The target is a fungal Arf GTPase activating protein.

Target sequence: MSNKELTKQEITDVFKKLKAARRENKACFDCGAKNPTWSSVTFGVYLCLDCSAVHRNMGVHITFESNRSVVLDSWTVDQLRIMKVSGNANAAEWFRAHGTGNYKDAKAKYTSSAGVKYRVRIKRLCVGVS

Starting nanobody, with residues numbered sequentially along the chain: QVQLQESGGGLVQPGGSLRLSCAASGFTFSSFAMRWYRQAPGEEREFVAFIHSSGRLINYADSVKGRFTISRDNGKNTLYLQMNSLKPEDTAVYFCVAVFGIGDESWGQGTQVTVSS

Predicted complex (target, then binder):
């Protein structure tokens, strides 16, 4: 099953379940705007269109290359596993516990030690899922 | 250190107008969304308005739509709230809030607005 190609309906159903299970996934991770339709697969978080564009403009870091539309893009099983093990609530808790909380700008937060360690952590958690 | 300083509050008659300002420092203002909240005596804090870092996405509480206008000047690191057609129920302490992410916010000390005849 590691290489199963998911249908668009299956992808839609996965995100419907993920957002129903955790209310934090119904708001943009960066700005709190309701009903985000984008994401950063690098950190496993949901973003509004405008914040996904900000991530895209942060430079060569992996975050801009991992921006995906929940509605329009195809998804691999590994990417969906990232979204399952992370999510807005887990990412927020991680940055609260391991970050400084006083970042000068958005890029500084996501390239910080806490940000780098979180990317490694959620990849490790994916090995433990199914 | 993040600092948010509200000003422009005061006493005004019903139907009057006030413009609140919030001077921001200690972070890259243009990178983050901003909000106004308010709190009347004995009440919980209430959302008033939101503006994205781009200035393009703006939301208001239903109770203030059409009367209040949020704006920002990223060159001056300042957030604004233009409050028109003020009513006694708008009486509250108004707070400037910087949003760094879900569960990661900084709050100003607030400025008092009193609408009374």
């Amino acid at each position: 099953m590691s290489n199963k190609e998911l249908t668009k309906q299956e992808i839609t159903d996965v995100f419907k379940k993920l957002k129903a299970a955790r209310r934090e996934n119904k708001a943009c991770f960066d700005c709190g705007a309701k009903n985000p339709t984008w994401s950063s697969v690098t950190f496993g978080v949901y973003l509004c269109l405008d914040c996904s564009a900000v991530h895209r403009n942060m430079g060569v870091h992996i975050t801009f290359e991992s921006n995906r539309s929940v509605v329009l893009d195809s998804w691999t099983v590994d990417q969906l596993r990232i979204m399952k093990v992370s999510g807005n609530a887990n990412a927020a808790e991680w940055f609260r516990a391991h970050g400084t909380g006083n970042y000068k700008d958005a890029k500084a937060k996501y390239t910080s030690s806490a940000g780098v360690k979180y990317r490694v952590r959620i990849k490790r958690l994916c090995v433990g899922v199914s | 250190q993040v600092q948010l300083q509200e000003s422009g509050g005061g006493l005004v008659q019903p139907g009057g107008s006030l413009r609140l300002s919030c001077a921001a420092s200690g972070f890259t203002f243009s990178s983050f969304a901003m909000r106004w909240y308010r709190q009347a005596p004995g009440e919980e804090r209430e959302f008033v308005a939101f503006i994205h870092s781009s200035g393009r996405l703006i939301n208001y509480a239903d109770s203030v739509k059409g009367r209040f206008t949020i704006s920002r000047d990223n060159g001056k690191n300042t957030l604004y709230l233009q409050m028109n057609s003020l009513k006694p129920e708008d009486t509250a302490v108004y707070f400037c809030v910087a949003v760094f992410g879900i569960g990661d916010e900084s709050w100003g000390q607030g400025t008092q607005v009193t609408v009374s005849s």

All structures and binding effects described here are predicted by computation, not measured in a laboratory.

## Step 1: Positions 32 and 99

What does F32Y+V99F, in the nanobody's CDR1 and CDR3 loops, do to the starting design? Predicted affinity is higher, and the variant becomes the current lead. F32 simply rested against target D105, whereas Y32 lies along target K104 and D105 and hydrogen bonds to the backbone of Y103 and D105. V99 touched target C31, while the broader F99 ring covers D30, C31 and G32. Either mutation, or both, could supply the gain.

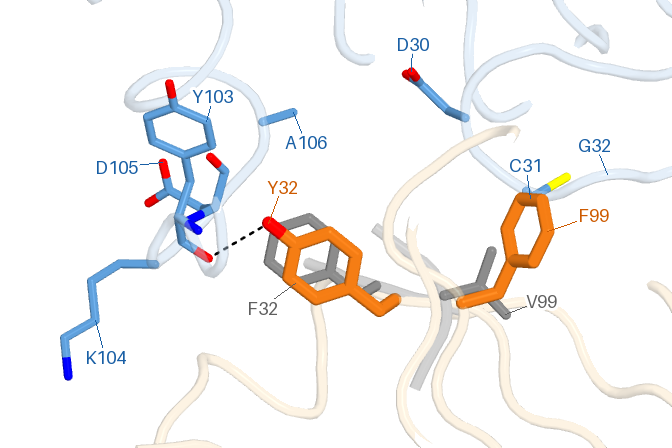
F32Y+V99F near target D30–G32 and Y103–A106, with old side chains gray, new ones orange and target residues blue. Throughout, dashed lines are the polar contacts of just the one model drawn; the text goes by what most predictions agree on, which may be fewer bonds.

## Step 2: Positions 26 and 50

How do two leucines fare, G26L+F50L in CDR1 and CDR2? The pair scores below the current lead and is dropped. Position 26 has no lasting contact with the target before or after. F50 leans on target C31, but L50 meets G32 instead. Losing the ring against the cysteine may be the cost, though replacing a flexible glycine could also matter.

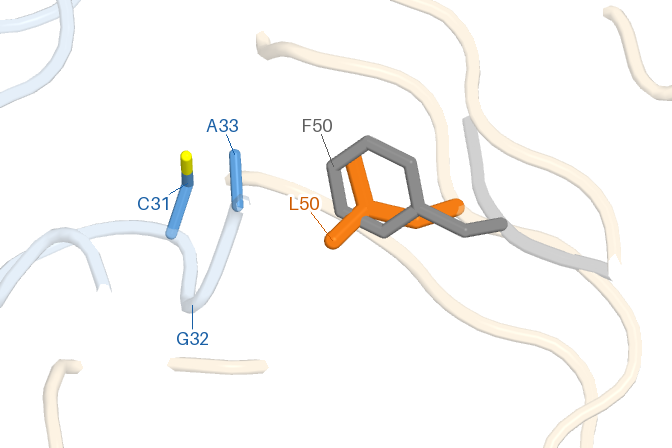
F50L beside target C31, G32 and A33.

## Step 3: Positions 99 and 104

Does F99G+D104P suit CDR3? It is strongly disfavored by the calculation, and no reliable binding pose emerges. Glycine removes the ring that covered target D30–G32, the likelier problem. The binder's D104 only grazed target N102, but proline could still distort the loop.

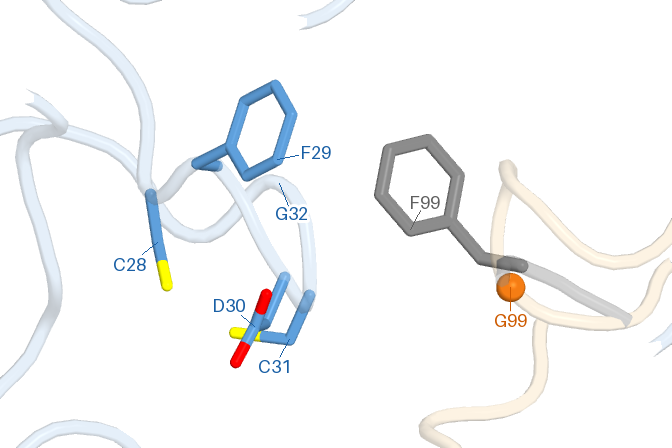
F99G overlaid on the current lead's pose, by target C28–G32.

## Step 4: Positions 35, 50 and 52

What follows from R35H+F50W+H52T? The variant is expected to be a much weaker binder, and its placement is uncertain. In the current lead, R35 hydrogen bonds to the backbone of target C31, F50 presses on that cysteine, and H52 sits against C31, D50 and C51. Shortening the arginine, enlarging one ring and removing another probably spoils this shared fit.

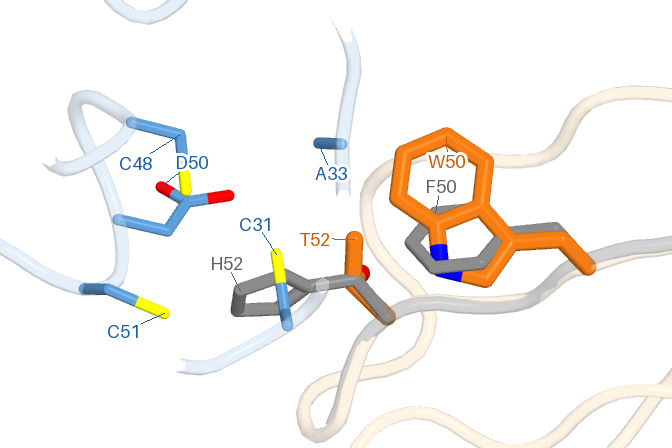
H52T and F50W overlaid on the current lead's pose, near target C31, A33, D50 and C51.

## Step 5: Positions 52 and 101

And H52N+G101R, in CDR2 and CDR3? It scores far below the current lead, with no dependable pose. Asparagine keeps some of histidine's polarity but lacks its ring for covering target C31, D50 and C51. The binder's G101 brushes target F29, D30 and K109, where a long, positive arginine might be crowded or repelled by the lysine.

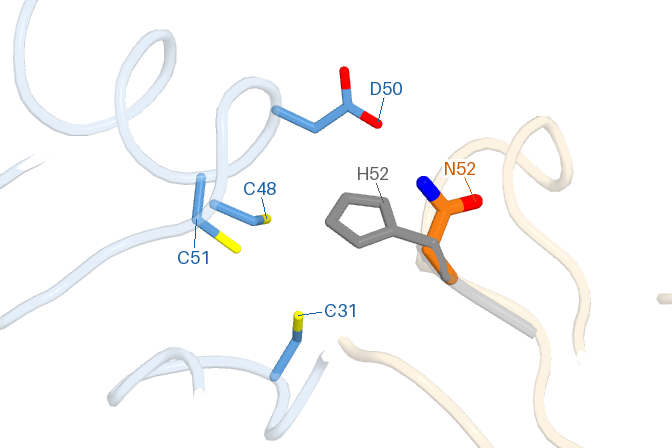
H52N overlaid on the current lead's pose, near target C31, C48, D50 and C51.

## Step 6: Positions 32 and 99 again

What happens with Y32W+F99I? Predicted affinity is essentially unchanged, and the current lead stays. W32 spreads over target Y103–D105 and hydrogen bonds to the backbone of Y103 and K104, while I99 covers only C31. The binder's F100 gains a backbone hydrogen bond to target K109, but R35 loses its bond to C31. These gains and losses may cancel.

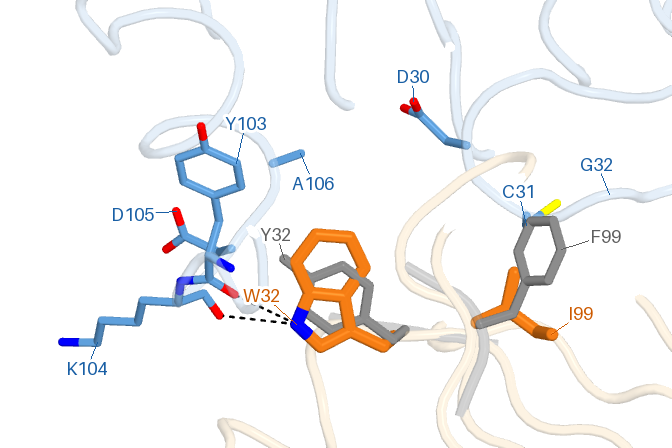
Y32W+F99I with target D30–G32 and Y103–A106.

## Step 7: Positions 56 and 105

Where does R56S+E105Y, in CDR2 and CDR3, land? It is inferior by the score and is set aside. R56 formed a salt bridge with target D50 in the starting design but has no stable partner in the current lead. S56 does hydrogen bond to D50, and binder position 105 stays uninvolved. However, the binder's I102 loses its contact with target A27 and its backbone bond to F29, which may outweigh the new bond.

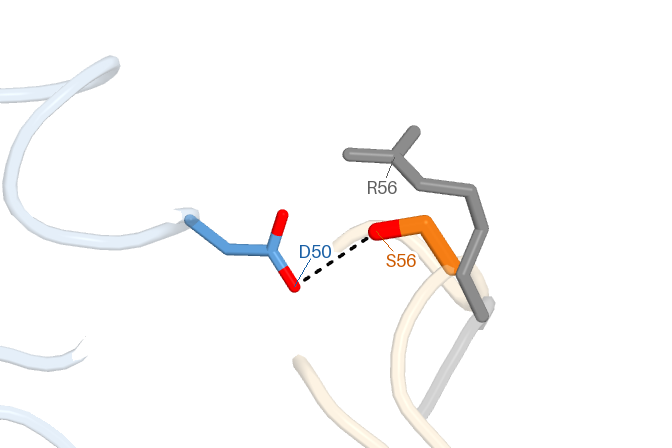
R56S beside target D50.

## Step 8: Positions 28, 52 and 56

Do the hydrophobic replacements T28V+H52V+R56F fit? Predicted affinity is much lower, and the calculation cannot place the nanobody with confidence. T28 hydrogen bonded to the backbone of target K104, and valine has no hydroxyl to contribute. V52 gives up the ring against target C31, D50 and C51, while F56 removes a positive charge that had no regular partner. Their separate costs are unknown.

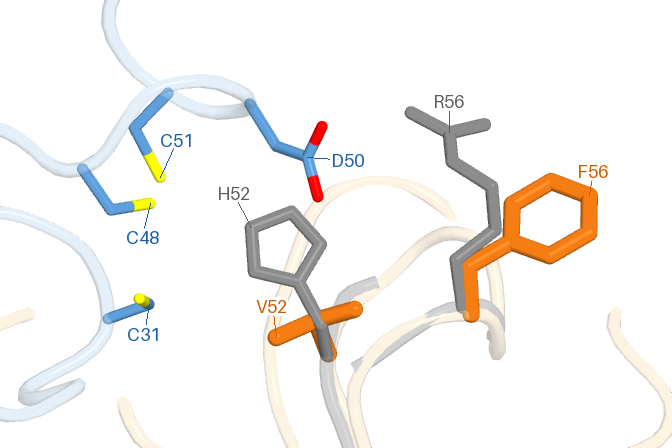
H52V and R56F overlaid on the current lead's pose, near target C31, C48, D50 and C51.

## Step 9: Positions 35, 56 and 99

What about R35P+R56G+F99M, which alters all three CDRs? It is far inferior by the score and yields no convincing pose. Proline cannot reproduce R35's hydrogen bond to target C31 and may disrupt the nanobody's strand. Methionine trades the flat ring over target D30–G32 for a flexible chain, and G56 may loosen CDR2.

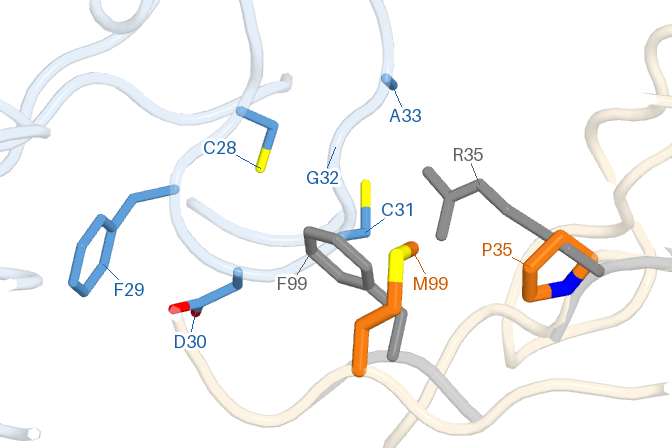
F99M and R35P overlaid on the current lead's pose, by target C28–A33.

## Step 10: Position 103

What does G103N do by itself in CDR3? The variant is expected to be a weaker binder and is not kept. Neither glycine nor asparagine holds a contact with the target here, but the neighboring I102 slips off target A27. Glycine allows backbone shapes that other residues resist, so a shifted loop is a plausible cause.

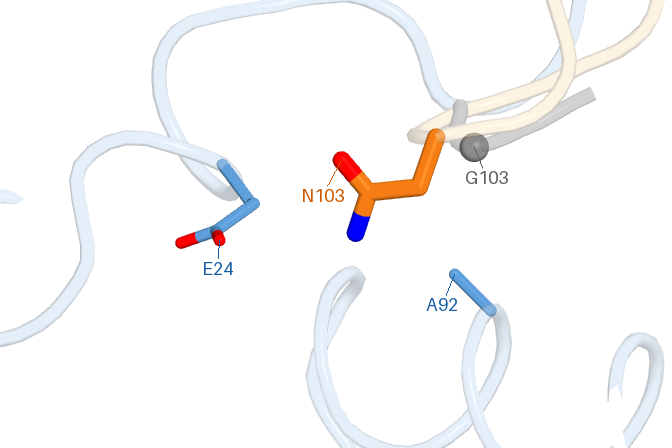
G103N near target E24 and A92.

## Step 11: Positions 53, 57 and 103

What if that mutation comes with two in CDR2, as S53M+L57K+G103N? The trio is favored by the calculation and becomes the current lead. S53 had no regular contact, whereas the longer, nonpolar M53 reaches target C31 and C51. K57 skims target A33, as leucine did, and also the oppositely charged D50. N103 just reaches target E24, while I102 loses A27 and N88. Since G103N alone scored lower, the CDR2 mutations probably supply the gain or make the asparagine useful.

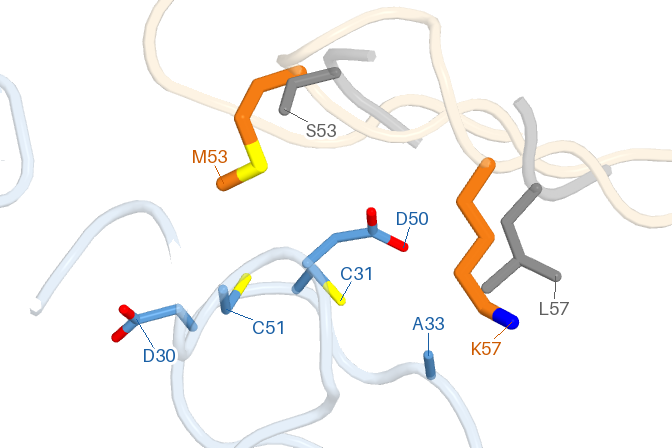
S53M and L57K with target D30, C31, A33, D50 and C51.

## Step 12: Positions 27, 35 and 50

How does F27I+R35T+F50I compare? It scores far below the current lead, without a trustworthy pose. F27 lay against target Y103 and F50 against C31, and isoleucine offers neither a flat face. Threonine is probably too short to replace R35, which in this lead hydrogen bonds to the backbone of target C31 and G32.

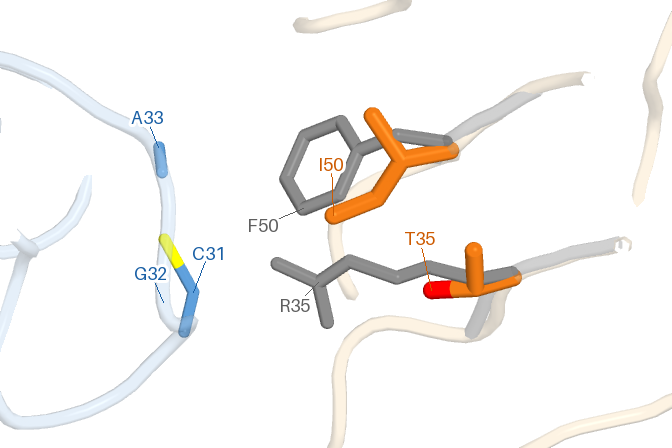
F50I and R35T overlaid on the current lead's pose, beside target C31–A33.

## Step 13: Positions 32 and 52

What comes of Y32E+H52L? The calculation strongly disfavors it and finds no credible pose. Y32 hydrogen bonded to the backbone of target Y103, and glutamate puts a negative charge near a loop that carries the acidic D105. Leucine replaces the polar ring against target C31, D50 and C51. Every variant lacking H52 has fallen sharply, though always with other mutations present.

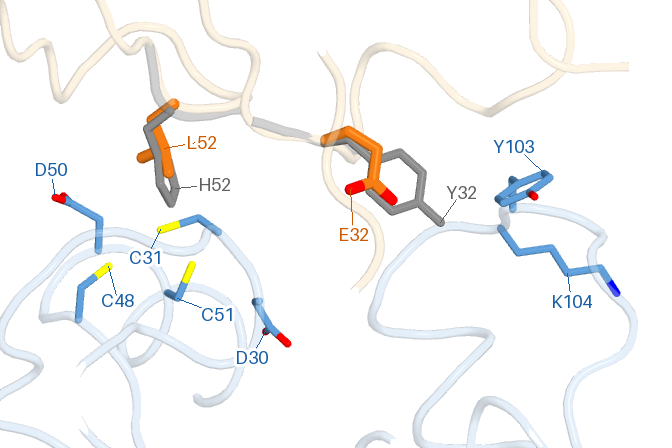
H52L+Y32E overlaid on the current lead's pose, near target C31, D50, C51, Y103 and K104.

## Step 14: Position 100

What is the effect of F100I in CDR3? Predicted affinity is higher, and this becomes the current lead. F100 rested on target Y103, while I100 only brushes target G101. The binder's N103 now settles against target E24, although R35 loses its bond to C31 and M53 leaves C51. The contacts do not fully explain the gain, but the smaller side chain may let CDR3 seat better.

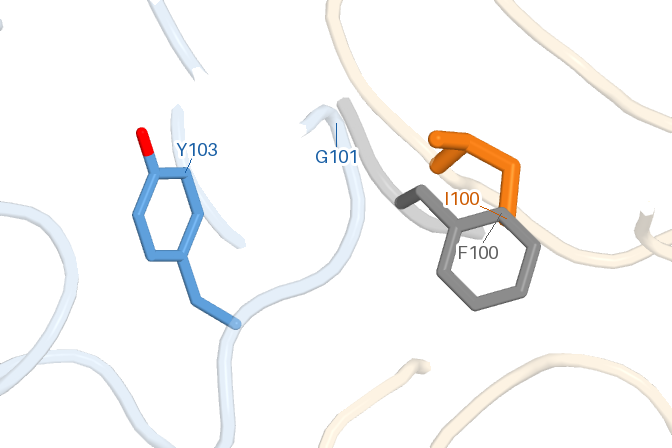
F100I beside target G101 and Y103.

## Step 15: Positions 33 and 50

Does the interface accept A33Y+F50D, in CDR1 and CDR2? The variant is expected to be a far weaker binder, and its pose is unresolved. The binder's A33 and F50 both press on target C31. Tyrosine may be too large for alanine's place, and aspartate would swap nonpolar cover for a charge that is costly to bury.

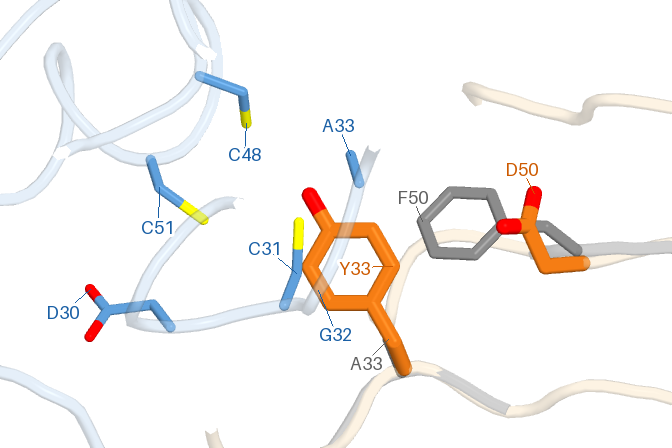
A33Y+F50D overlaid on the current lead's pose, near target D30–A33, C48 and C51.

## Step 16: Positions 57 and 103

What does K57L+N103F bring? It scores far below the current lead and is discarded. F103 gives up asparagine's hydrogen bond to target E24, yet touches E24, A89, A92, E93 and R96 and bonds to R96 through its backbone. L57, like lysine, has only glancing contacts. The binder's T28 and Y32 gain bonds to the target backbone, while S31 loses one and I102 leaves target A92. More contact need not help: the ring may sit poorly among charged residues, and losing the lysine near target D50 could also count.

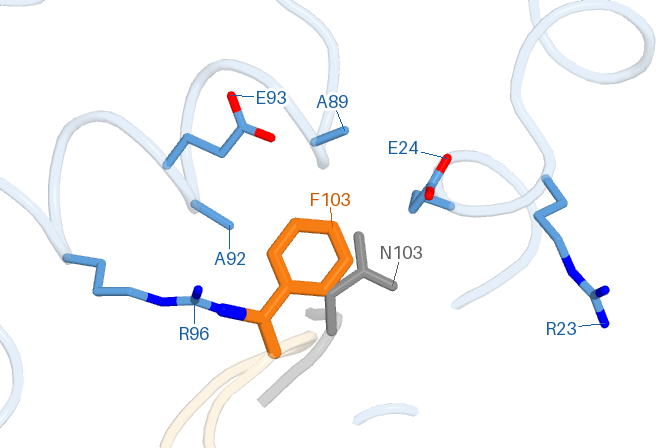
N103F among target R23, E24, A89, A92, E93 and R96.

## Step 17: Positions 99 and 102

How does CDR3 respond to F99T+I102L? Predicted affinity is much lower, and no firm pose is found. Threonine offers far less surface than the ring over target D30–G32. I102 nestled among target E24, F29, N88 and A92, with its backbone bonded to R96. Leucine is the same size but branches differently, so either mutation may upset the fit.

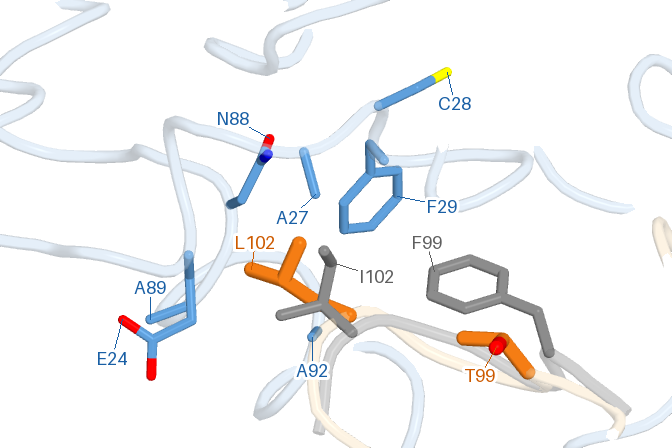
I102L and F99T overlaid on the current lead's pose, near target E24, F29, N88 and A92.

## Step 18: Positions 56 and 102

What results from R56Y+I102T? It is far inferior by the score, so the current lead stands. Position 56 has no persistent contact either way. T102 keeps isoleucine's neighbors but loses the backbone bond to target R96. The binder's S31 also loses its bond to target K104, while R35 regains C31 and M53 regains C51. A smaller, polar residue may fill the space beside target F29 and A92 poorly, though R56Y could share the blame.

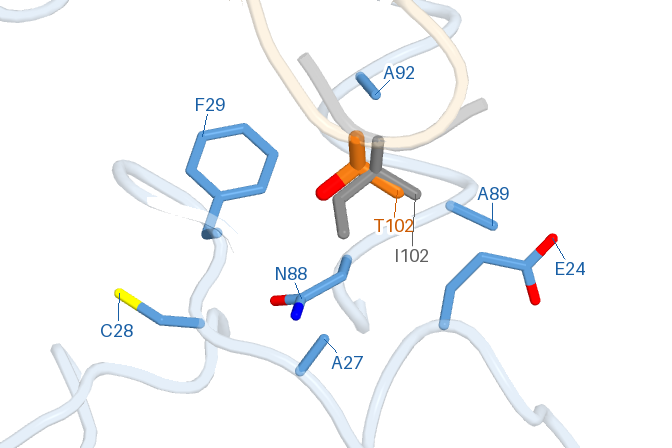
I102T among target E24, A27–F29, N88, A89 and A92.

## What the predictions favor

The best design carries F32Y+S53M+L57K+V99F+F100I+G103N. It scores far above the start, with a moderately confident predicted interface.

Final sequence: QVQLQESGGGLVQPGGSLRLSCAASGFTFSSYAMRWYRQAPGEEREFVAFIHMSGRKINYADSVKGRFTISRDNGKNTLYLQMNSLKPEDTAVYFCVAFIGINDESWGQGTQVTVSS

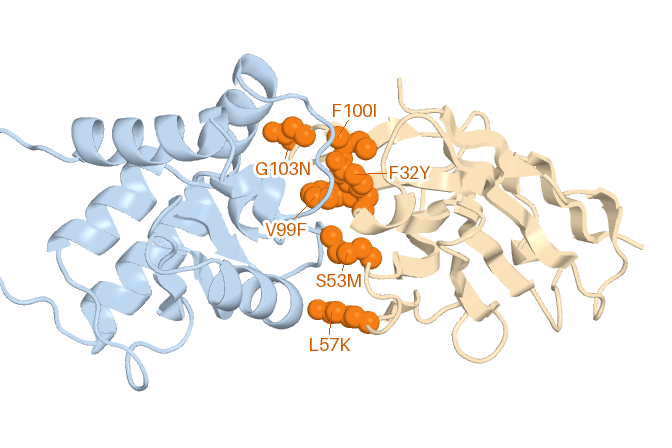
The final complex, with the target pale blue, the binder pale orange and side chains that differ from the start as orange spheres.

The predictions favor enclosing target C31 with a small A33, aromatic F50 and F99, the H52 ring and nonpolar M53, while the long R35 hydrogen bonds to the backbone of target G32. I99 holds level when paired with W32.

In CDR1, they favor an aromatic hydrogen bond donor at 32, which joins S31 in binding the backbone of target Y103 and K104. In CDR3, they favor isoleucine over phenylalanine at 100, and I102 against target F29 and the helix bearing N88 and A92. Polar N103 suits target E24, but is favored only in designs that also carry M53 and K57.

The calculations argue against replacing R35, F50, H52 or I102, against glycine, threonine or methionine at 99, and against bulk at 33, an acid at 32 or phenylalanine at 103. These warnings all come from combined mutations, so the cost of each one alone remains uncertain.